Designing a minibinder against a 3-hydroxyacyl-CoA dehydrogenase C-terminal domain

The target, from a bacterial 3-hydroxyacyl-CoA dehydrogenase C-terminal domain-containing protein: MFGVADFQDIDRAAKGALRHPMGPFELMDLVGVDVAYLVRMAEYEQTGDEASKPHPVLAAKYATGDYGRKTGKGWYDYSE

The starting 91-residue minibinder: SLRSVLVLAYLLGDTLYVSAFFDDPEGNLVVVVDPIEVDEDATAEEAAEAIREHYRDELPLEKRRARIIEVPYDDPDLPIRPFLFLFRPVN

The two are predicted to dock like this:
């Protein structure tokens, strides 16, 4: 179980220590930070349940337009 | 109250690599990562059920409804099938 303080260290541990081919934050950049955000927001809007709200870190990335590979930047930078 | 659990996963071969995201009591975003053995042709619904069973004693996912999205992906160098699951509490 990992905290979010440094997502790069979390991904490195998953890949190096646990031998995952792709770390959880790399995976979120592949899926789309916007998709992860909007799925939770849709549930919040339909239910009114505050527990469904996206984590503030996801909301911040959504607000800046850093959605992942498809935008060139998410948790990581894919420009090039 | 019981928070929704966002689960990102990808299937590569017969292994479903799972990343479950939730908040700790202090509000930090945490992630738990695990591999789960599944059939390599598992459906998204079968993957969701494998996740529920794997975490049966640790996360109360069986009391949550799953919203399921299989994410389009096409990279022959890494032929994964990525999924997004949202396990939300049933009212």
């Amino acid at each position: 179980m990992f905290g979010v303080a440094d997502f790069q260290d979390i991904d490195r541990a998953a890949k190096g220590a646990l031998r995952h081919p792709m770390g959880p934050f790399e995976l979120m950049d592949l899926v789309g930070v916007d998709v992860a955000y909007l799925v939770r927001m849709a549930e919040y809007e339909q239910t009114g349940d505050e527990a469904s709200k996206p984590h503030p870190v996801l909301a911040a990335k959504y607000a800046t337009g850093d959605y992942g590979r498809k935008t060139g930047k998410g948790w990581y930078d894919y420009s090039e | 109250s019981l928070r929704s659990v966002l689960v990102l996963a990808y299937l590569l071969g017969d292994t479903l690599y799972v990343s479950a995201f939730f908040d700790d009591p202090e509000g930090n975003l945490v992630v738990v990562v695990d591999p789960i053995e599944v059939d390599e042709d598992a459906t998204a619904e079968e993957a969701a059920e494998a996740i529920r069973e794997h975490y049966r004693d640790e996360l109360p996912l069986e009391k949550r409804r799953a919203r399921i999205i299989e994410v389009p992906y096409d990279d022959p160098d890494l032929p994964i099938r990525p999924f997004l699951f949202l396990f939300r509490p049933v009212n």

The site was largely helical. The binder's strands lay across a nonpolar stretch of the target running from Pro21 to Val39, flanked by the target's His20 on one side and its Arg40, Glu43 and Ser52 on the other. All structures and outcomes here came from computation, and no affinity was measured. Each step was made on, and compared with, the best design so far, called the incumbent.

Step 1. The binder received aspartate in place of both Ser4, whose backbone hydrogen-bonded to target Arg40, and Pro35, which grazed target His20. The pair was computed to be favorable and became the incumbent. Asp4 hydrogen-bonded to target Ser52, and Asp35 to His20. Carboxylates plausibly suited these polar margins, though neither substitution could be credited alone.

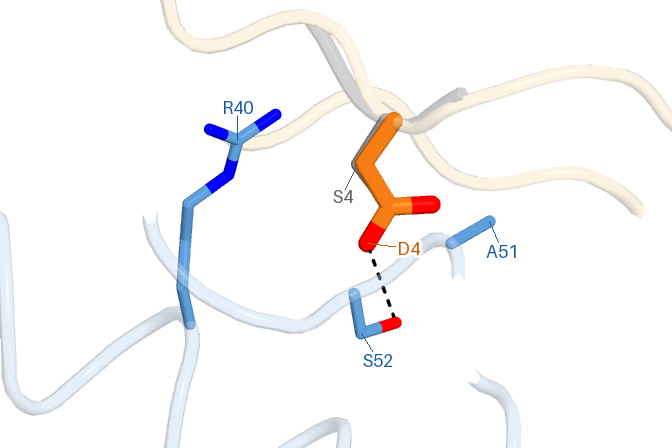
Aspartate in place of Ser4 near target Arg40, Ala51 and Ser52, with the old side chain gray, the new one orange and target residues blue. Dashes in these pictures mark polar contacts in a single prediction; the text follows the consensus of the predictions, so the two can differ.

Step 2. Leucine went in place of binder Tyr10, which lay against target Pro21, Met22 and Leu27 and hydrogen-bonded to the Met22 backbone. Glutamine went in place of Leu86, which touched target Val39, Arg40 and Glu43. The prediction hardly moved, and the incumbent stayed. Leu10 kept the packing without the hydrogen bond, while Gln86 touched only Val39, bonding to its backbone. Losses and gains may have balanced.

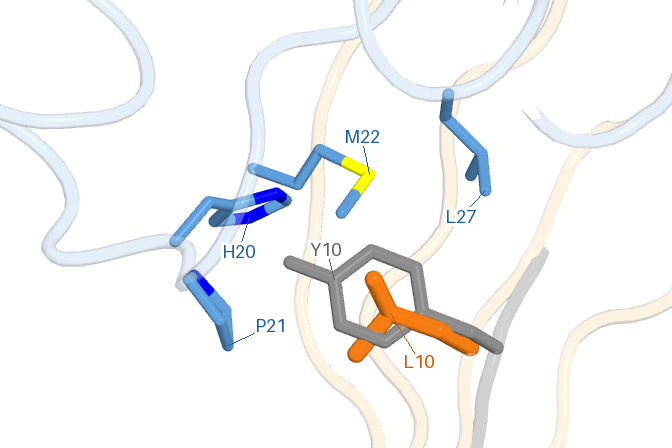
Leucine in place of Tyr10, with target His20, Pro21, Met22 and Leu27.

Step 3. Tryptophan was tried in place of binder Tyr10, the partner of target Pro21, Met22 and Leu27. This was expected to hurt and was dropped. Trp10 reached the same residues without the hydrogen bond, and binder Leu12, Pro82 and Leu84 each lost a nonpolar contact. Since leucine had also lacked that bond, bulk seemed the likelier problem.

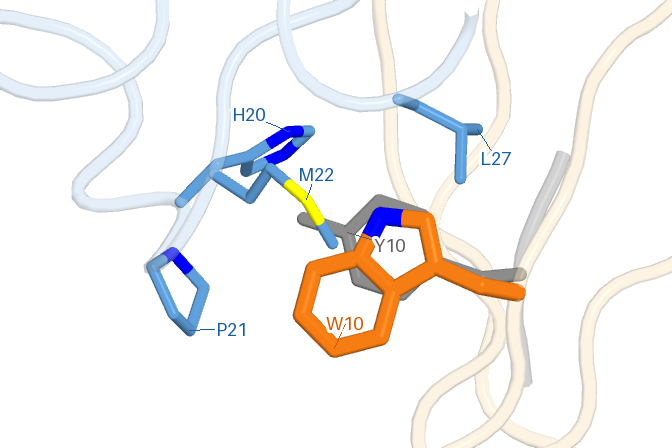
Tryptophan in place of Tyr10, beside target His20, Pro21, Met22 and Leu27.

Step 4. The binder took asparagine in place of Tyr17, which rested on target His20 and Pro21, and glycine in place of loop residue Leu78, which brushed target Pro21 and Met22. The combination was computed to be strongly unfavorable. Asn17 retained only His20, and Gly78 made no lasting contact. Lost nonpolar surface or a floppier loop could have been responsible.

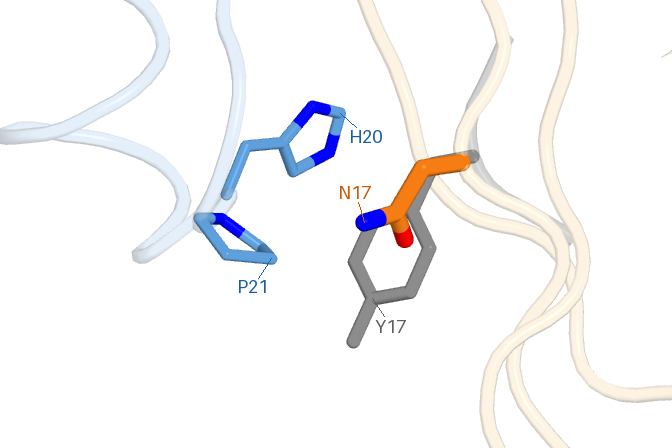
Asparagine in place of Tyr17, with target His20 and Pro21.

Step 5. Arginine in place of binder Tyr17, the cover for target His20 and Pro21, was paired with leucine in place of Phe21, which packed against target Phe25 and Met28. Together they were expected to hurt. Arg17 held only His20, and Leu21 merely skimmed target Met28 and Arg40. Both aromatic rings were gone, so thinner packing at either position was a possible cause.

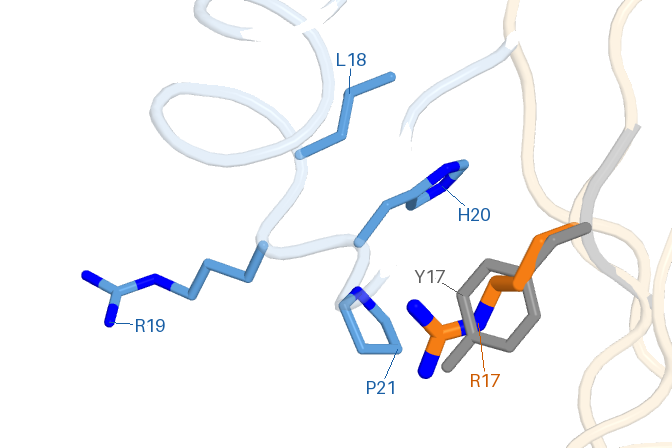
Arginine in place of Tyr17, near target Leu18, Arg19, His20 and Pro21.

Step 6. Lysine was put in place of binder Arg88, which packed against target Glu43 and formed a salt bridge with it. The change was computed to be about neutral and was not kept. Lys88 preserved both interactions, suggesting that either positive side chain could serve.

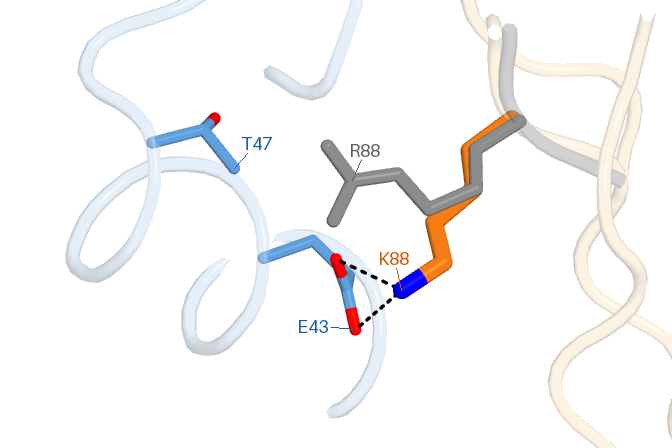
Lysine in place of Arg88, with target Glu43 and Thr47.

Step 7. This step put isoleucine in place of binder Ala9, in slight contact with target Leu27, and arginine in place of Leu86, which lay on target Val39, Arg40 and Glu43. The pair was expected to hurt badly. Ile9 still only grazed Leu27, Arg86 kept just Val39, and binder Arg67 lost its salt bridge to Glu43. Another positive charge near Arg40 may have upset this region, or the larger Ile9 may have strained the binder.

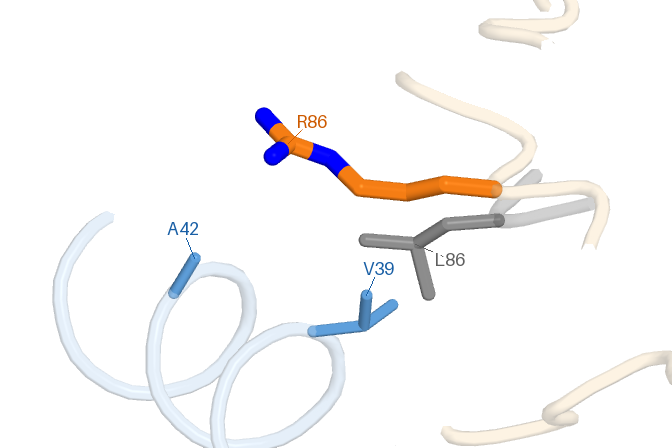
Arginine in place of Leu86 near target Val39 and Ala42, with the old binder laid onto the new pose.

Step 8. Leucine was tested in place of binder Tyr17, which contacted target His20 and Pro21. No real difference was predicted, so tyrosine remained. Leu17 gave up Pro21, as asparagine and arginine had, so that loss alone probably did not explain steps 4 and 5. Binder Arg3 and Asp4 also gained hydrogen bonds to the target backbone, which may have compensated.

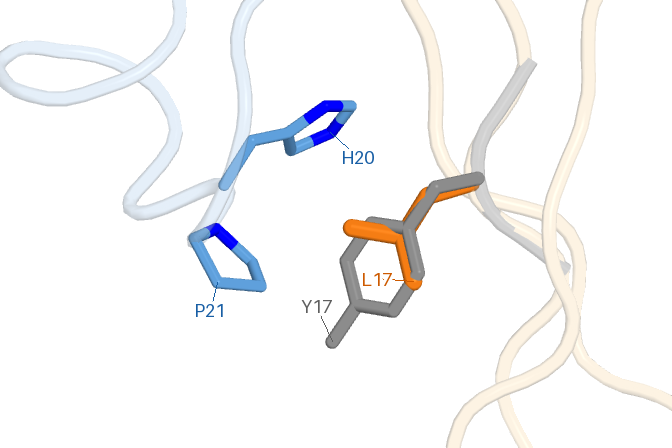
Leucine in place of Tyr17, beside target His20 and Pro21.

Step 9. The binder was given asparagine in place of Ser19, a strand residue sitting against target Pro24. It was expected to help, and this design became the incumbent. Asn19 touched the same proline, while binder Arg67 gained packing on target Glu43 and Leu84 lost target Val31. A slightly better fit was conceivable, but the contacts did not explain the gain.

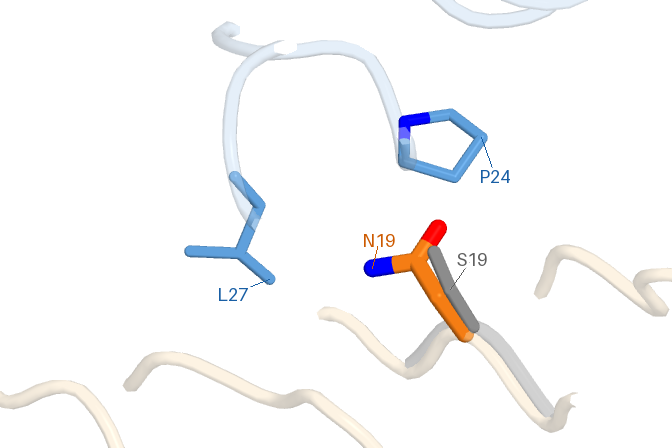
Asparagine in place of Ser19, with target Pro24 and Leu27.

Step 10. Asparagine went in place of binder Tyr17, over target His20 and Pro21, and serine in place of Asn19, against target Pro24. The result was computed to be unfavorable. Asn17 again held only His20, and Ser19 kept Pro24. Undoing step 9 could have accounted for the decline, leaving the cost of Asn17 uncertain.

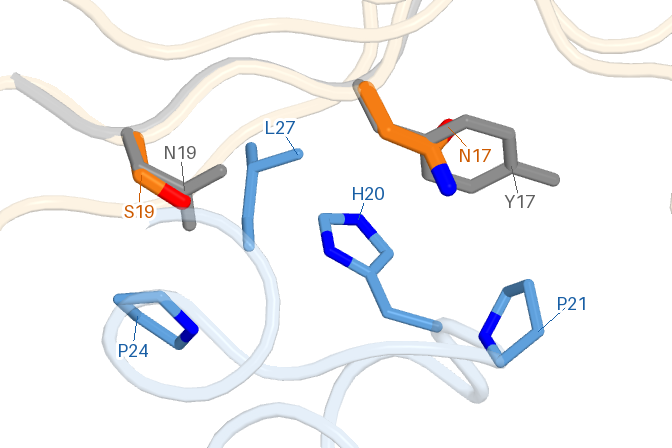
Asparagine in place of Tyr17 and serine in place of Asn19, with target His20, Pro21, Pro24 and Leu27.

Step 11. The substitutions were lysine in place of binder Arg67, salt-bridged to target Glu43, and tryptophan in place of Leu78, which just reached target Met22. Their predicted effect was negligible, and neither was kept. Lys67 had no stable contact with the target, whereas Trp78 settled on target Pro21 and Met22. The added packing may have offset the lost bridge.

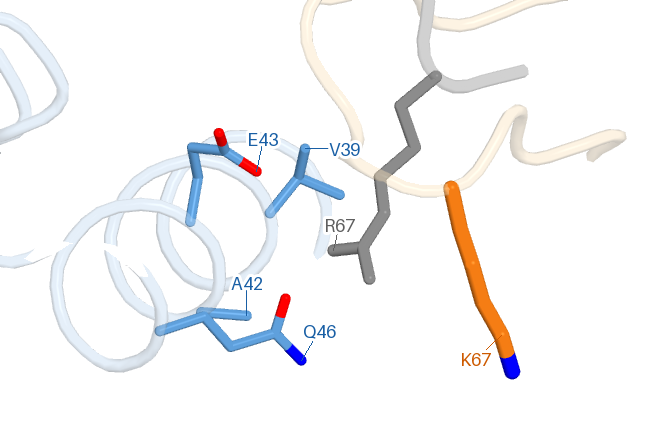
Lysine in place of Arg67, near target Val39, Ala42, Glu43 and Gln46.

Step 12. The binder received asparagine in place of Leu2 and phenylalanine in place of Leu78, loop residues that lightly touched target Ala51 and Met22, respectively. The design was computed to be level with the incumbent, which stayed. Asn2 remained marginal. Phe78 packed against target Pro21 and Met22, but binder Arg67 and Ile69 lost packing elsewhere. Again a ring at 78 added contact without an evident net benefit.

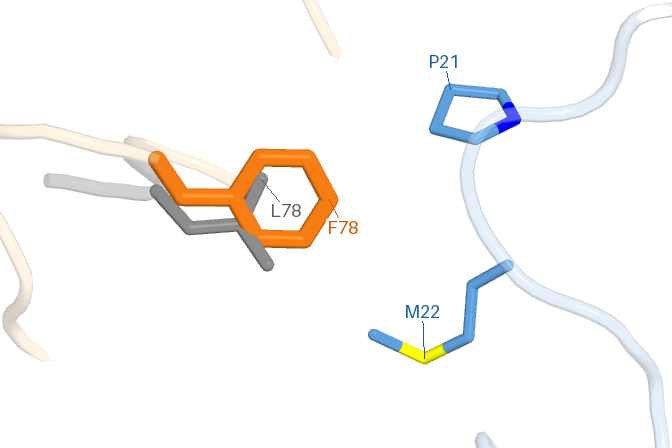
Phenylalanine in place of Leu78, with target Pro21 and Met22.

Step 13. Leucine in place of binder Phe21, whose ring now met target Pro24, Phe25 and Met28, was tried alone. The computed effect was unfavorable. Leu21 kept only a glancing contact with Met28, so it apparently could not span this nonpolar patch. That loss probably contributed in step 5 too.

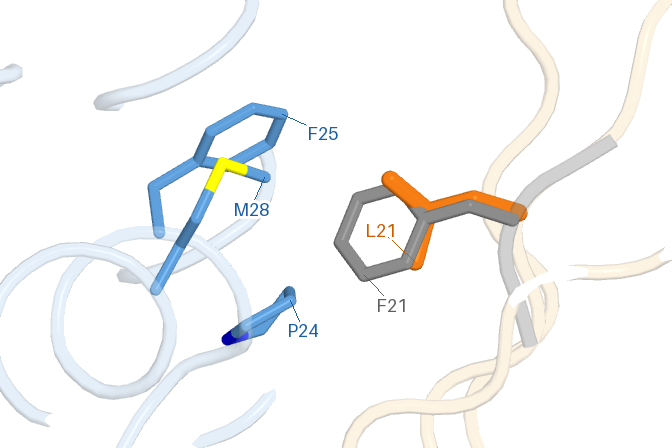
Leucine in place of Phe21, facing target Pro24, Phe25 and Met28.

Step 14. Tryptophan was introduced in place of binder Asn19, the neighbor of target Pro24. It was expected to hurt severely. Trp19 spread over target Met22, Gly23, Pro24 and Leu27, but binder Phe21 lost target Pro24 and Phe25, and binder Val31 lost target Ile10. The large ring probably wedged the surfaces apart where serine and asparagine had fitted.

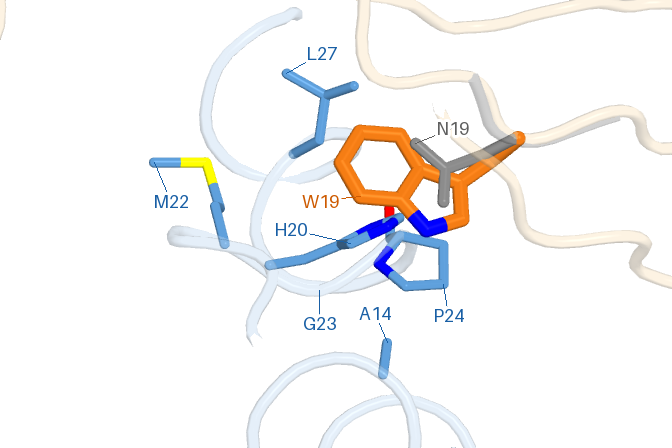
Tryptophan in place of Asn19, among target Ala14, His20, Met22, Gly23, Pro24 and Leu27.

Step 15. Tyrosine went in place of binder Ile80, a loop residue on the fringe of target Met22 and Leu30. This was computed to be unfavorable. Tyr80 packed against target Pro21 and Met22, while binder Pro82, Leu84 and Leu86 lost target Leu30, Val35 and Val39, respectively. Accommodating the ring seemed to pull the adjoining strand out of position.

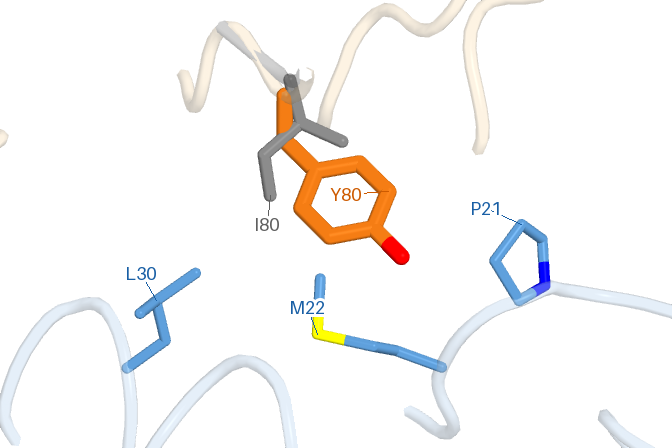
Tyrosine in place of Ile80, with target Pro21, Met22 and Leu30.

Step 16. The binder took histidine in place of Asp35, hydrogen-bonded to target His20, and methionine in place of Leu86, which covered target Val39, Arg40 and Glu43. They were expected neither to help nor to hurt and were set aside. His35 kept the hydrogen bond, Met86 lost only Val39, and binder Arg88 moved its salt bridge from target Glu43 to Asp49. Position 35 apparently did not need a negative charge.

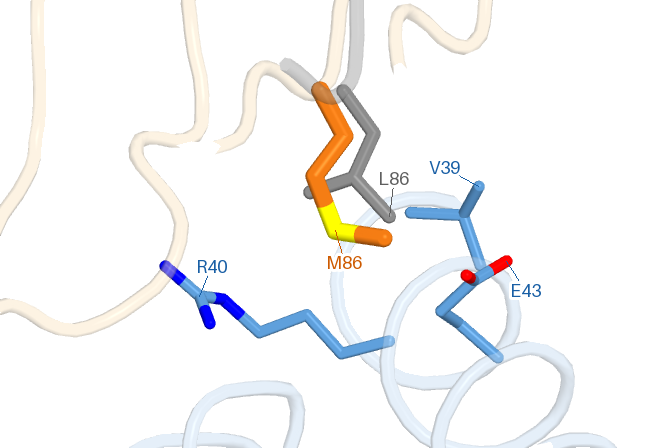
Methionine in place of Leu86, beside target Val39, Arg40 and Glu43.

Step 17. Glutamate in place of binder Ala9, which skimmed target Leu27, accompanied methionine in place of Leu86, on target Val39, Arg40 and Glu43. This pairing was expected to hurt. Met86 made the same contacts as in step 16, and Glu9 still scarcely reached Leu27. Suspicion fell on Glu9, perhaps a poor fit within the binder's own fold, although it was never tested alone.

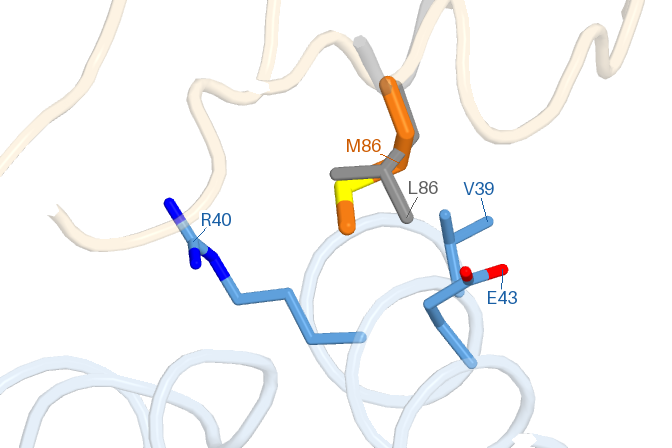
Methionine in place of Leu86, shown with target Val39, Arg40 and Glu43.

Step 18. Tryptophan was put in place of binder Leu84, which nestled against target Val35, Ala36 and Val39. The substitution was computed to be highly unfavorable. Trp84 exchanged Val39 for target Val31, while binder Pro82 lost target Leu30 and Leu86 lost target Arg40. This helical surface of small side chains seemed to leave too little room for an indole.

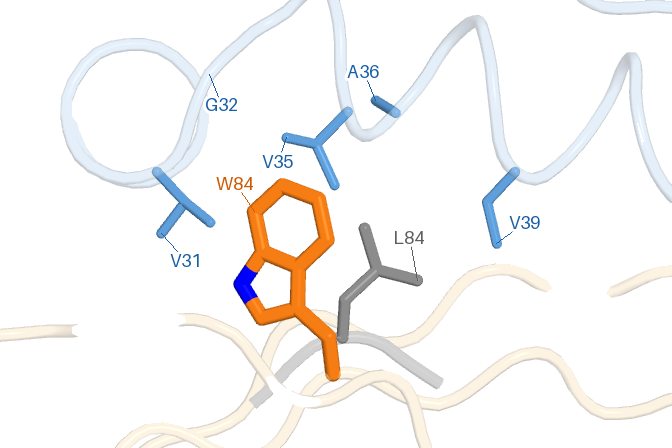
Tryptophan in place of Leu84, against target Val31, Gly32, Val35, Ala36 and Val39.

Step 19. The binder received glutamate in place of Leu6, which grazed target Ala36 and Val39, and lysine in place of Arg88, salt-bridged to target Glu43. The pair was expected to help and became the incumbent. Glu6 packed against target Ala36 and Arg40 and formed a salt bridge with Arg40, while Lys88 touched Glu43 without a bridge. Lysine alone had been neutral on an earlier incumbent, so the new charge pair was the likelier source of the gain.

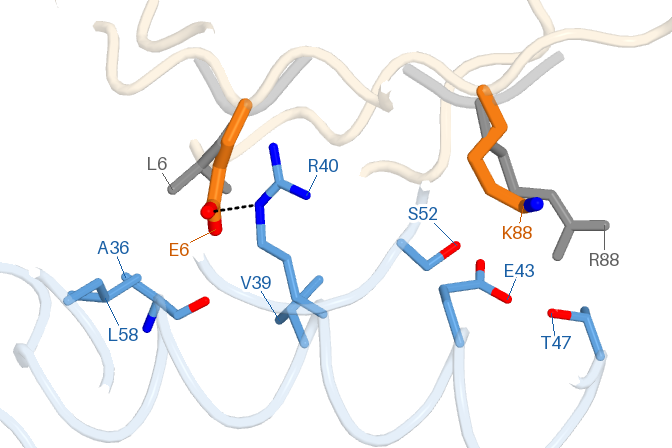
Glutamate in place of Leu6 and lysine in place of Arg88, with target residues including Ala36, Val39, Arg40 and Glu43.

The design from step 19 was the best overall. It carried Asp4, Glu6, Asn19, Asp35 and Lys88, had a confidently modelled interface, and was computed to be far more favorable than the start.

Its sequence: SLRDVEVLAYLLGDTLYVNAFFDDPEGNLVVVVDDIEVDEDATAEEAAEAIREHYRDELPLEKRRARIIEVPYDDPDLPIRPFLFLFKPVN

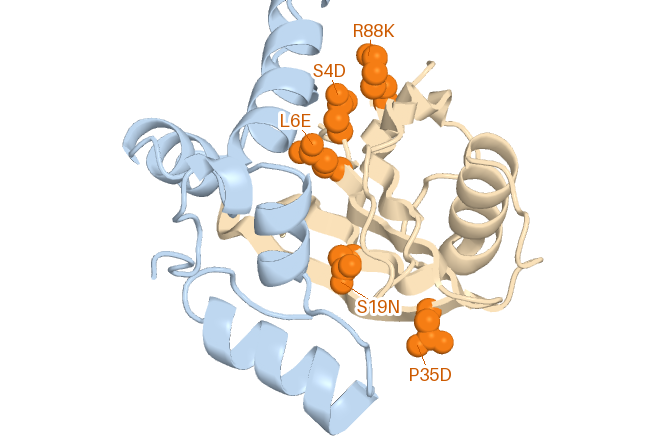
The final complex, with the target pale blue, the binder pale orange and the side chains that differ from the start as orange spheres.

For this target, the predictions favored a closely fitted nonpolar center. On the binder, that meant an aromatic Phe21 over target Pro24, Phe25 and Met28, a modestly sized Asn19 against Pro24, and Leu84 on Val35, Ala36 and Val39. Tyr10 and Tyr17 covered the region around target Pro21, though designs with leucine at either position held level.

At the margins, the predictions favored polar partners: binder Glu6 for target Arg40, Asp4 for Ser52, a hydrogen-bonding residue at 35 for His20, and positive side chains at 67 and 88 near Glu43. Most of that evidence came from paired substitutions.

The predictions argued against tryptophan at binder positions 10, 19 and 84, tyrosine at 80, and shrinking Phe21 to leucine. Larger residues at 9, polar residues at 17, glycine at 78 and arginine at 86 appeared only in unfavorable pairs and remained suspect. Extra bulk repeatedly cost the binder contacts it already had.